# Reading the interface of a minibinder for arsenate reductase

The starting design is a 69-residue minibinder that rests two helices against its target, arsenate reductase.

Target sequence: MEIWINPACSKCRSAISLLDAEGADYTVRRYLEDVPSEDEIRAVLDRLGLEPWDITRTQEAAAKELGLKEWAREAGSRDRWVKALAAHPKLIQRPIITAEDGTAVVARTDEAVRDALSR

Starting binder: SHISRAEMIRRVREIIIKMIRRVIVILEKIKEAGAGSPAGQKEKEFLRKVIRNKTPRIIRVILEYRASQ

Modelled complex:
Amino acid sequence: MEIWINPACSKCRSAISLLDAEGADYTVRRYLEDVPSEDEIRAVLDRLGLEPWDITRTQEAAAKELGLKEWAREAGSRDRWVKALAAHPKLIQRPIITAEDGTAVVARTDEAVRDALSR
Amino acid sequence: SHISRAEMIRRVREIIIKMIRRVIVILEKIKEAGAGSPAGQKEKEFLRKVIRNKTPRIIRVILEYRASQ
Repeated sequence: MEIWINPACSKCRSAISLLDAEGADYTVRRYLEDVPSEDEIRAVLDRLGLEPWDITRTQEAAAKELGLKEWAREAGSRDRWVKALAAHPKLIQRPIITAEDGTAVVARTDEAVRDALSR
Repeated sequence: SHISRAEMIRRVREIIIKMIRRVIVILEKIKEAGAGSPAGQKEKEFLRKVIRNKTPRIIRVILEYRASQ
């Protein structure tokens, strides 16, 4: 089990607190310091079963500077979105938990964290 | 690709051990909450979910082993 976190994010701290209370074994990735490659972002999107725009924090300054709300959300645009996430990792929604079965979830609730633990 | 019998056994054992460790934690929570309480019932439902989700993984490992022979 791996969790992508920003330590400054309250949802990340809540997820870690719950994983610890549940006695889970997990590794931590601080994705703002250890920035994921485009291939790692594609891999995590596959594990999530989501598109890059589903995990993009559109309120970030980088999202406004890039004009992301004007970008098409379709298969032909996928690579452009992945490149944006790799170049601007603050855009990545967090936390992301990769479960024991290799699937992933955006774990912003206690229910989502416990769901990841059940996989 | 080829999966040895020993590798298949190791993968199944790992899944079972991790499942048992998770089950023990949940059973302790049920005991603490009281089995008949709303919190205890919620933990029982979660326990059933854990077992339901992990059983197909064990079957998949065995089937992948058989298919690789």

The binder's helix 1 pairs positive side chains with target Glu22 and Glu100. Helix 2 lies along target Arg114, Asp115 and Ser118 and reaches the target's loop residues Arg119, Glu100 and Asp101.

All structures and binding changes here are computed by a model, not measured. Each mutant is built on and compared with the template, the best design so far. Residues belong to the binder unless identified as the target's.

## Pro56 to Arg

Pro56, in helix 2, has no steady contact with the target. Does arginine here matter?

Result: Predicted affinity is essentially unchanged, and the template stays. Arg56 finds no lasting partner either.

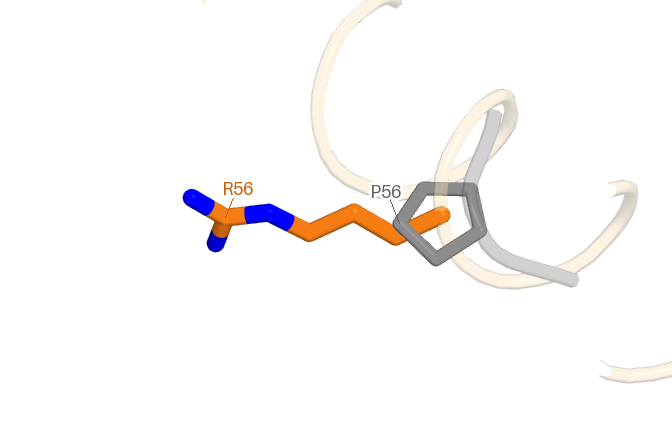
Pro56 to Arg, with the old side chain gray and the new one orange; target residues, blue in these close-ups, are too distant to appear. Each close-up shows one of several predicted models, with close polar atoms joined by dashes; the discussion ignores those that don't recur across predictions.

## Gly40 to Ala and Pro56 to Glu

Neither of these helix 2 residues steadily touches the target. What happens with alanine at 40 and glutamate at 56?

Result: Predicted affinity rises, and this mutant becomes the template. Neither new residue engages the target, so contacts do not explain the gain. Replacing glycine and proline, both poor helix formers, may steady the helix, though neither mutation can be credited alone.

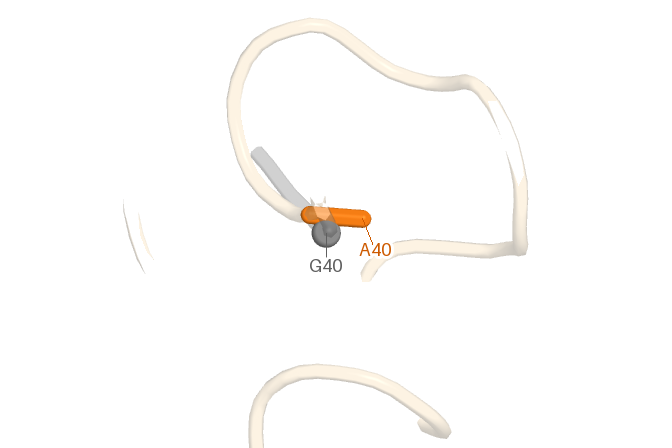
Gly40 to Ala, with no target residue near enough to draw.

## Val50 to Leu

Val50, in helix 2, rests against target Ser118. How does the longer leucine fare?

Result: The mutant underperforms in silico. Leu50 still meets target Ser118, so its extra bulk may simply fit less well.

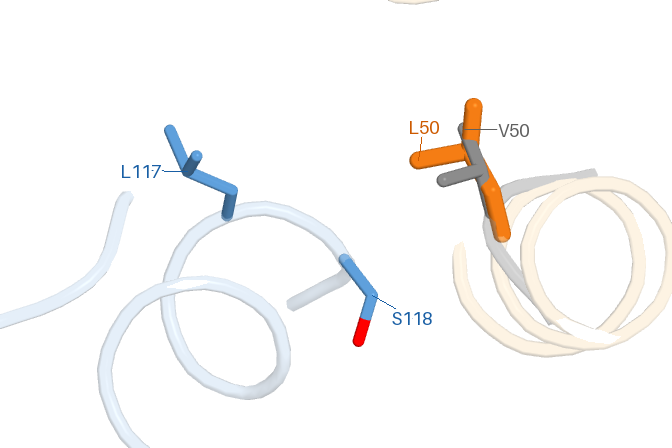
Val50 to Leu beside target Leu117 and Ser118.

## Lys29 to Asn and Asn53 to Gln

Lys29, in helix 1, forms a salt bridge with target Glu22, close to the similarly charged target Arg114. Asn53, in helix 2, hydrogen-bonds to the backbone and side chain of target Ser118. What if they become asparagine and glutamine?

Result: Predicted affinity falls sharply. The binder can no longer be placed with confidence. Losing a charge pair and lengthening a hydrogen-bonding side chain could both contribute.

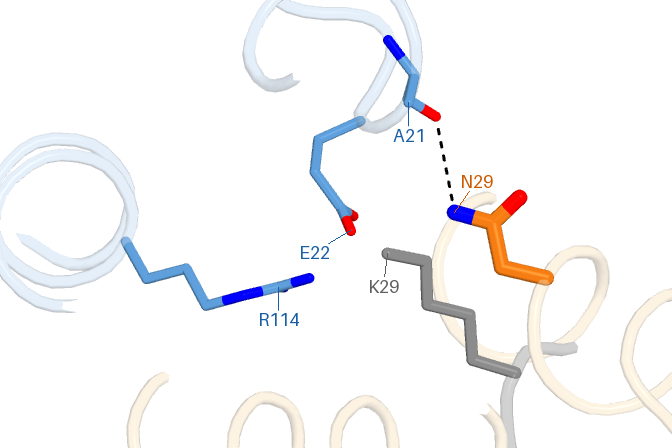
Lys29 to Asn near target Ala21, Glu22 and Arg114.

## Lys49 to Ala

Lys49, in helix 2, pairs with target Asp115 and leans on target Ser118. What does trimming it to alanine do?

Result: The mutation is predicted to destabilize the complex greatly. Ala49 only grazes target Ser118, and a new contact between Phe46 and target Leu117 does not compensate. Lysine's charge and reach probably both matter.

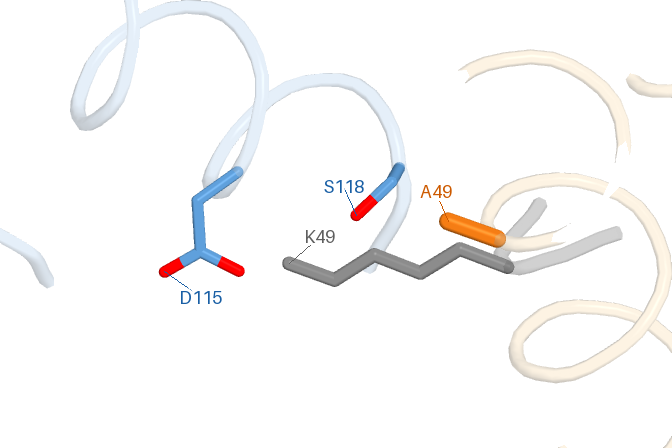
Lys49 to Ala with target Asp115 and Ser118.

## Arg22 to Lys

Arg22, in helix 1, lies against target Glu22, forming a salt bridge and a hydrogen bond to its backbone. How does lysine, also positive, compare?

Result: It is far inferior by the score. Lys22 bonds to the backbone of target Leu117 instead, while Lys54 gains a salt bridge with target Glu100. Charge alone seems insufficient: arginine's broad guanidinium group can engage side chain and backbone together.

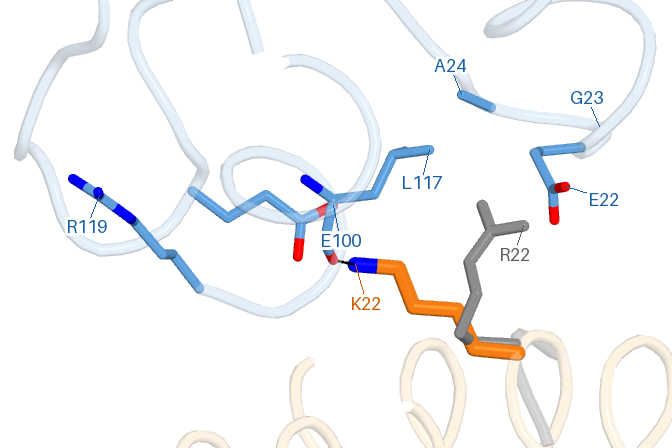
Arg22 to Lys amid target Glu22, Glu100 and Leu117.

## Lys54 to Asn

Lys54, in helix 2, donates a hydrogen bond to the backbone of target Arg119. What follows from using asparagine, another donor?

Result: Predicted affinity is much lower. Asn54 merely brushes target Ser118, probably being too short to reach lysine's partner.

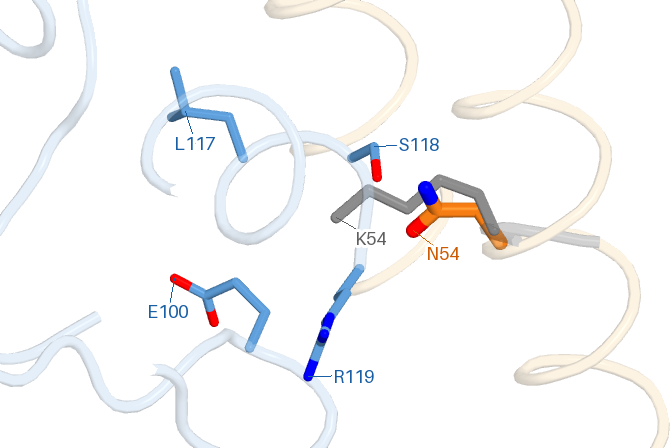
Lys54 to Asn near target Ser118 and Arg119.

## Val25 to Arg and Glu43 to Gln

Val25, in helix 1, touches target Glu22, while Glu43, in helix 2, pairs with target Arg114. What comes of arginine at 25 and glutamine at 43?

Result: The mutant underperforms badly in silico. Arg25 touches target Glu22, Gln43 hydrogen-bonds to it, and Arg25 and Lys29 bond to the backbone of target Ala21. Losing the salt bridge to target Arg114 may outweigh these additions, but the two mutations cannot be separated.

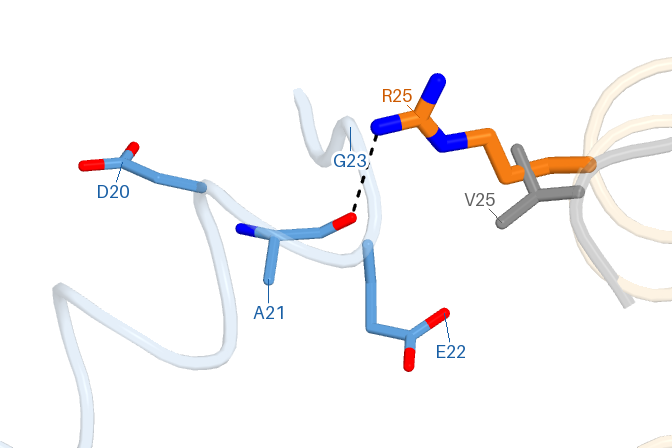
Val25 to Arg beside target Ala21 and Glu22.

## Val25 to Arg and Lys29 to Arg

Both residues meet target Glu22, valine through packing and lysine through a salt bridge. How do two arginines fare?

Result: Predicted affinity falls. Arg25 adds a hydrogen bond to the backbone of target Glu22 and Arg29 keeps the bridge, but Phe46 loses contact with target Ser118. Two bulky cations a helical turn apart may nudge the binder out of position.

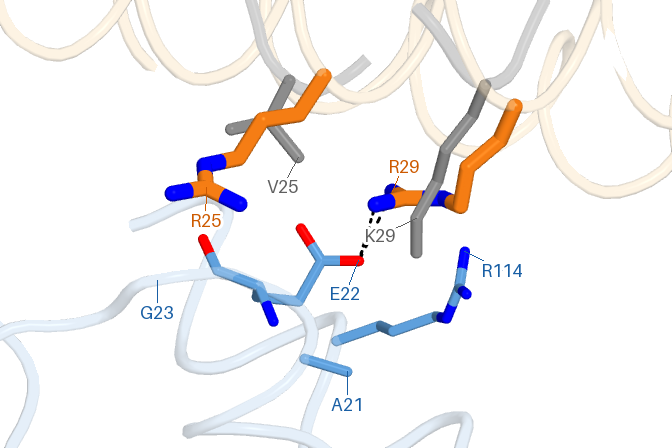
Val25 to Arg and Lys29 to Arg with target Glu22 and Arg114.

## Arg57 to Ile

In the template, Arg57 of helix 2 lies against target Glu100 and Asp101, hydrogen-bonding to the former's backbone. What does hydrophobic isoleucine do here?

Result: The mutant is inferior by the score. Ile57 touches only target Asp101, and Asn53 loses a hydrogen bond to target Ser118. A greasy, branched side chain may suit this acidic loop poorly.

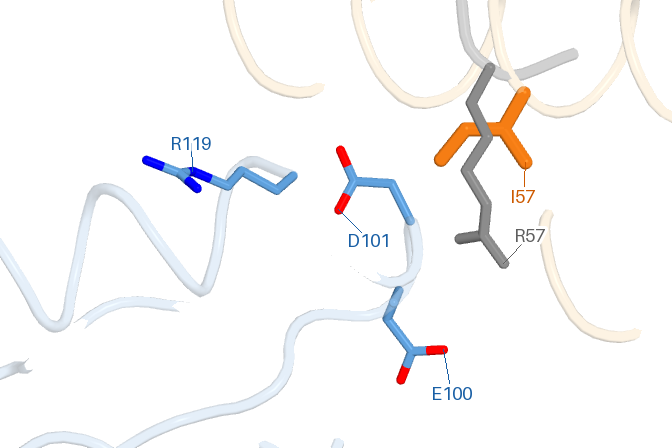
Arg57 to Ile near target Glu100, Asp101 and Arg119.

## Arg57 to Asn

What if the same arginine, lying against target Glu100 and Asp101, becomes a small, polar asparagine?

Result: Predicted affinity is higher, and Asn57 joins Ala40 and Glu56 in the template. It only skims target Asp101 and Arg119, so contacts do not explain the improvement. Perhaps it avoids arginine's bulk while suiting a charged surface better than isoleucine.

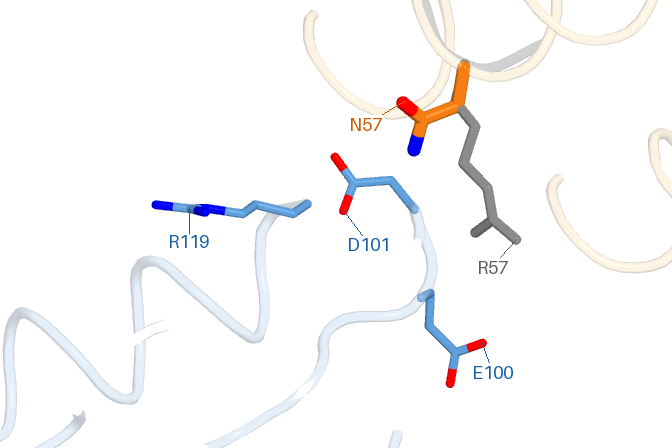
Arg57 to Asn with target Glu100, Asp101 and Arg119.

## Arg21 to Tyr

Arg21, in helix 1, makes only glancing contact with target Asp25. Does an aromatic ring change anything?

Result: The mutant performs about equally in silico and is not carried forward. Tyr21 rests on target Gly23 and bonds to its backbone, apparently for little net benefit.

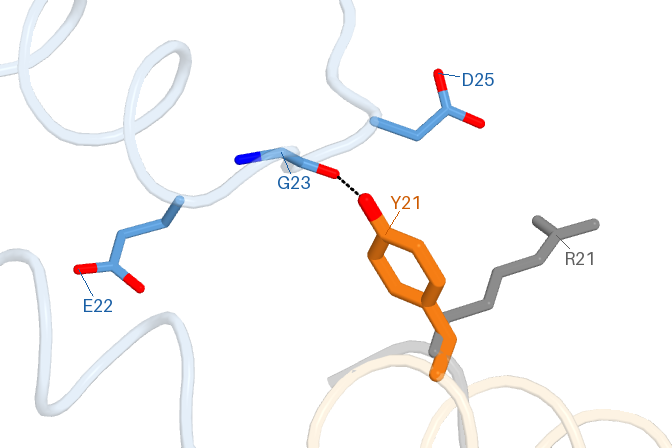
Arg21 to Tyr beside target Glu22, Gly23 and Asp25.

## Arg21 to Lys and Glu43 to Asp

Arg21 grazes target Asp25, and Glu43 pairs with target Arg114. What happens with lysine and aspartate, which preserve both charges?

Result: The pair is predicted to destabilize the complex. Lys21 has no steady partner, and Asp43 keeps the bridge but sits near the negative target Glu22. Arg22 loses its salt bridge, and Asn53 its bond to the target backbone. The shorter acid may shift the binder, though it is not tested alone.

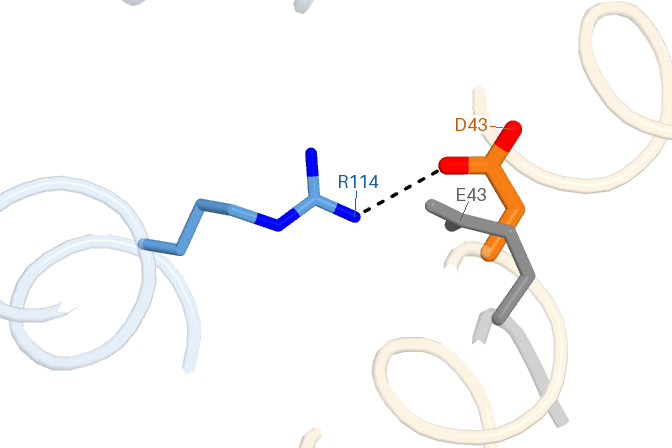
Glu43 to Asp with target Arg114.

## Asn53 to Gln and Lys54 to Gln

Asn53 hydrogen-bonds to target Ser118, while Lys54 now lies against target Arg119 as well as bonding to its backbone. How does glutamine serve at both positions?

Result: Predicted affinity is far lower. No reliable binding arrangement emerges. Glutamine can form hydrogen bonds, but may be too long at 53 and lack the reach or charge needed at 54.

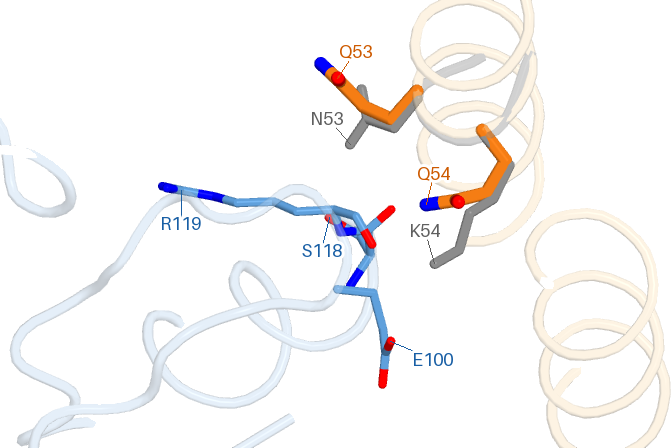
Asn53 to Gln and Lys54 to Gln, overlaid on the template's pose near target Glu100, Ser118 and Arg119.

## Arg22 to Ser

Arg22 engages both the side chain and backbone of target Glu22. What does a small hydroxyl-bearing residue do in its place?

Result: Predicted affinity falls steeply. Ser22 makes no lasting contact, and Asn53 loses a hydrogen bond to target Ser118. As with lysine, the likely cost is letting go of target Glu22.

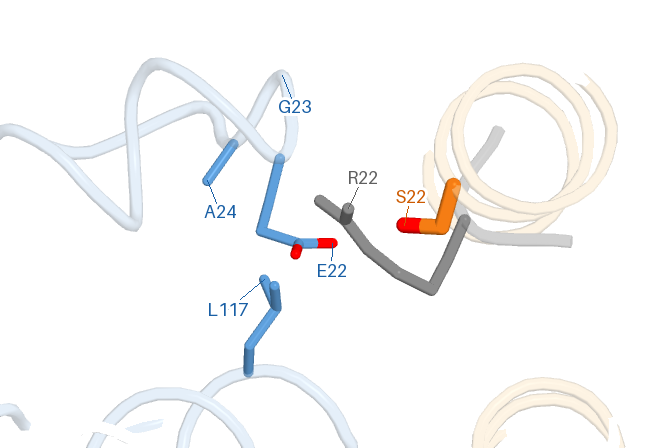
Arg22 to Ser near target Glu22 and Leu117.

## Lys29 to Arg

Lys29 pairs with target Glu22 next to target Arg114. How does arginine fare here when Val25 is left alone?

Result: The mutant underperforms in silico. Arg29 keeps the salt bridge and adds a bond to the backbone of target Ala21, yet remains near target Arg114. Its larger charged group may be harder to accommodate there, which could also help explain the double-arginine mutant.

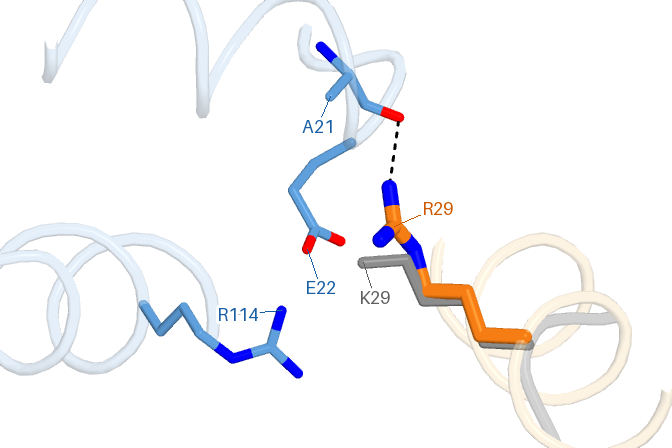
Lys29 to Arg beside target Ala21, Glu22 and Arg114.

## Arg22 to Glu and Lys49 to Gln

Arg22 and Lys49 form salt bridges with target Glu22 and Asp115, respectively. What if glutamate reverses the first charge and glutamine neutralizes the second?

Result: The mutant is far inferior by the score, and its placement on the target is uncertain. Both bridges are presumably lost, and the new glutamate may repel target Glu22.

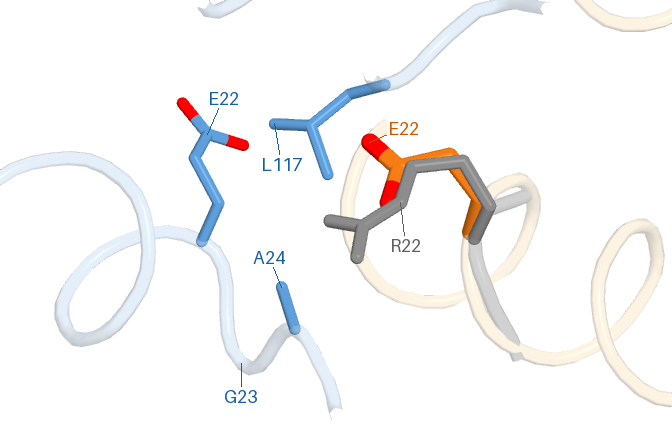
Arg22 to Glu, overlaid on the template's pose near target Glu22 and Leu117.

## The final design

The best design carries Gly40 to Ala, Pro56 to Glu and Arg57 to Asn. Its predicted affinity is much higher than the starting design's, and its interface is modelled with confidence.

Final binder: SHISRAEMIRRVREIIIKMIRRVIVILEKIKEAGAGSPAAQKEKEFLRKVIRNKTENIIRVILEYRASQ

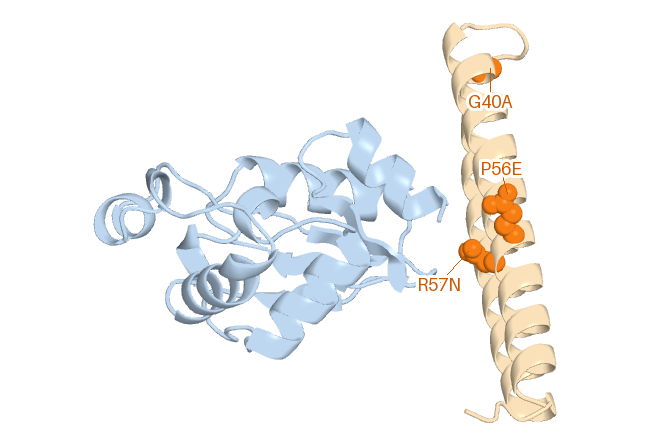
The final complex, with the target pale blue, the binder pale orange and the mutated side chains as orange spheres.

## What this target wants

The predictions favor specific positive side chains facing the target's acids: Arg22 and Lys29 for target Glu22, and Lys49 for target Asp115. They also favor the long Lys54 at the backbone of target Arg119 and compact Val50 against target Ser118.

Glu43, paired with target Arg114, and Asn53, bonded to target Ser118, look worth keeping, though both change only in double mutants. Lys18 on target Glu100 and Phe46 on target Arg114 and Ser118 complete the interface but are untested.

Outside this core, the predictions favor small, polar Asn57 and the helix-friendly combination of Ala40 and Glu56. They argue against removing the tested salt bridges, putting isoleucine at 57, or treating similar side chains as interchangeable at 22, 29 and 50. An extra hydrogen bond does not by itself mean higher predicted affinity.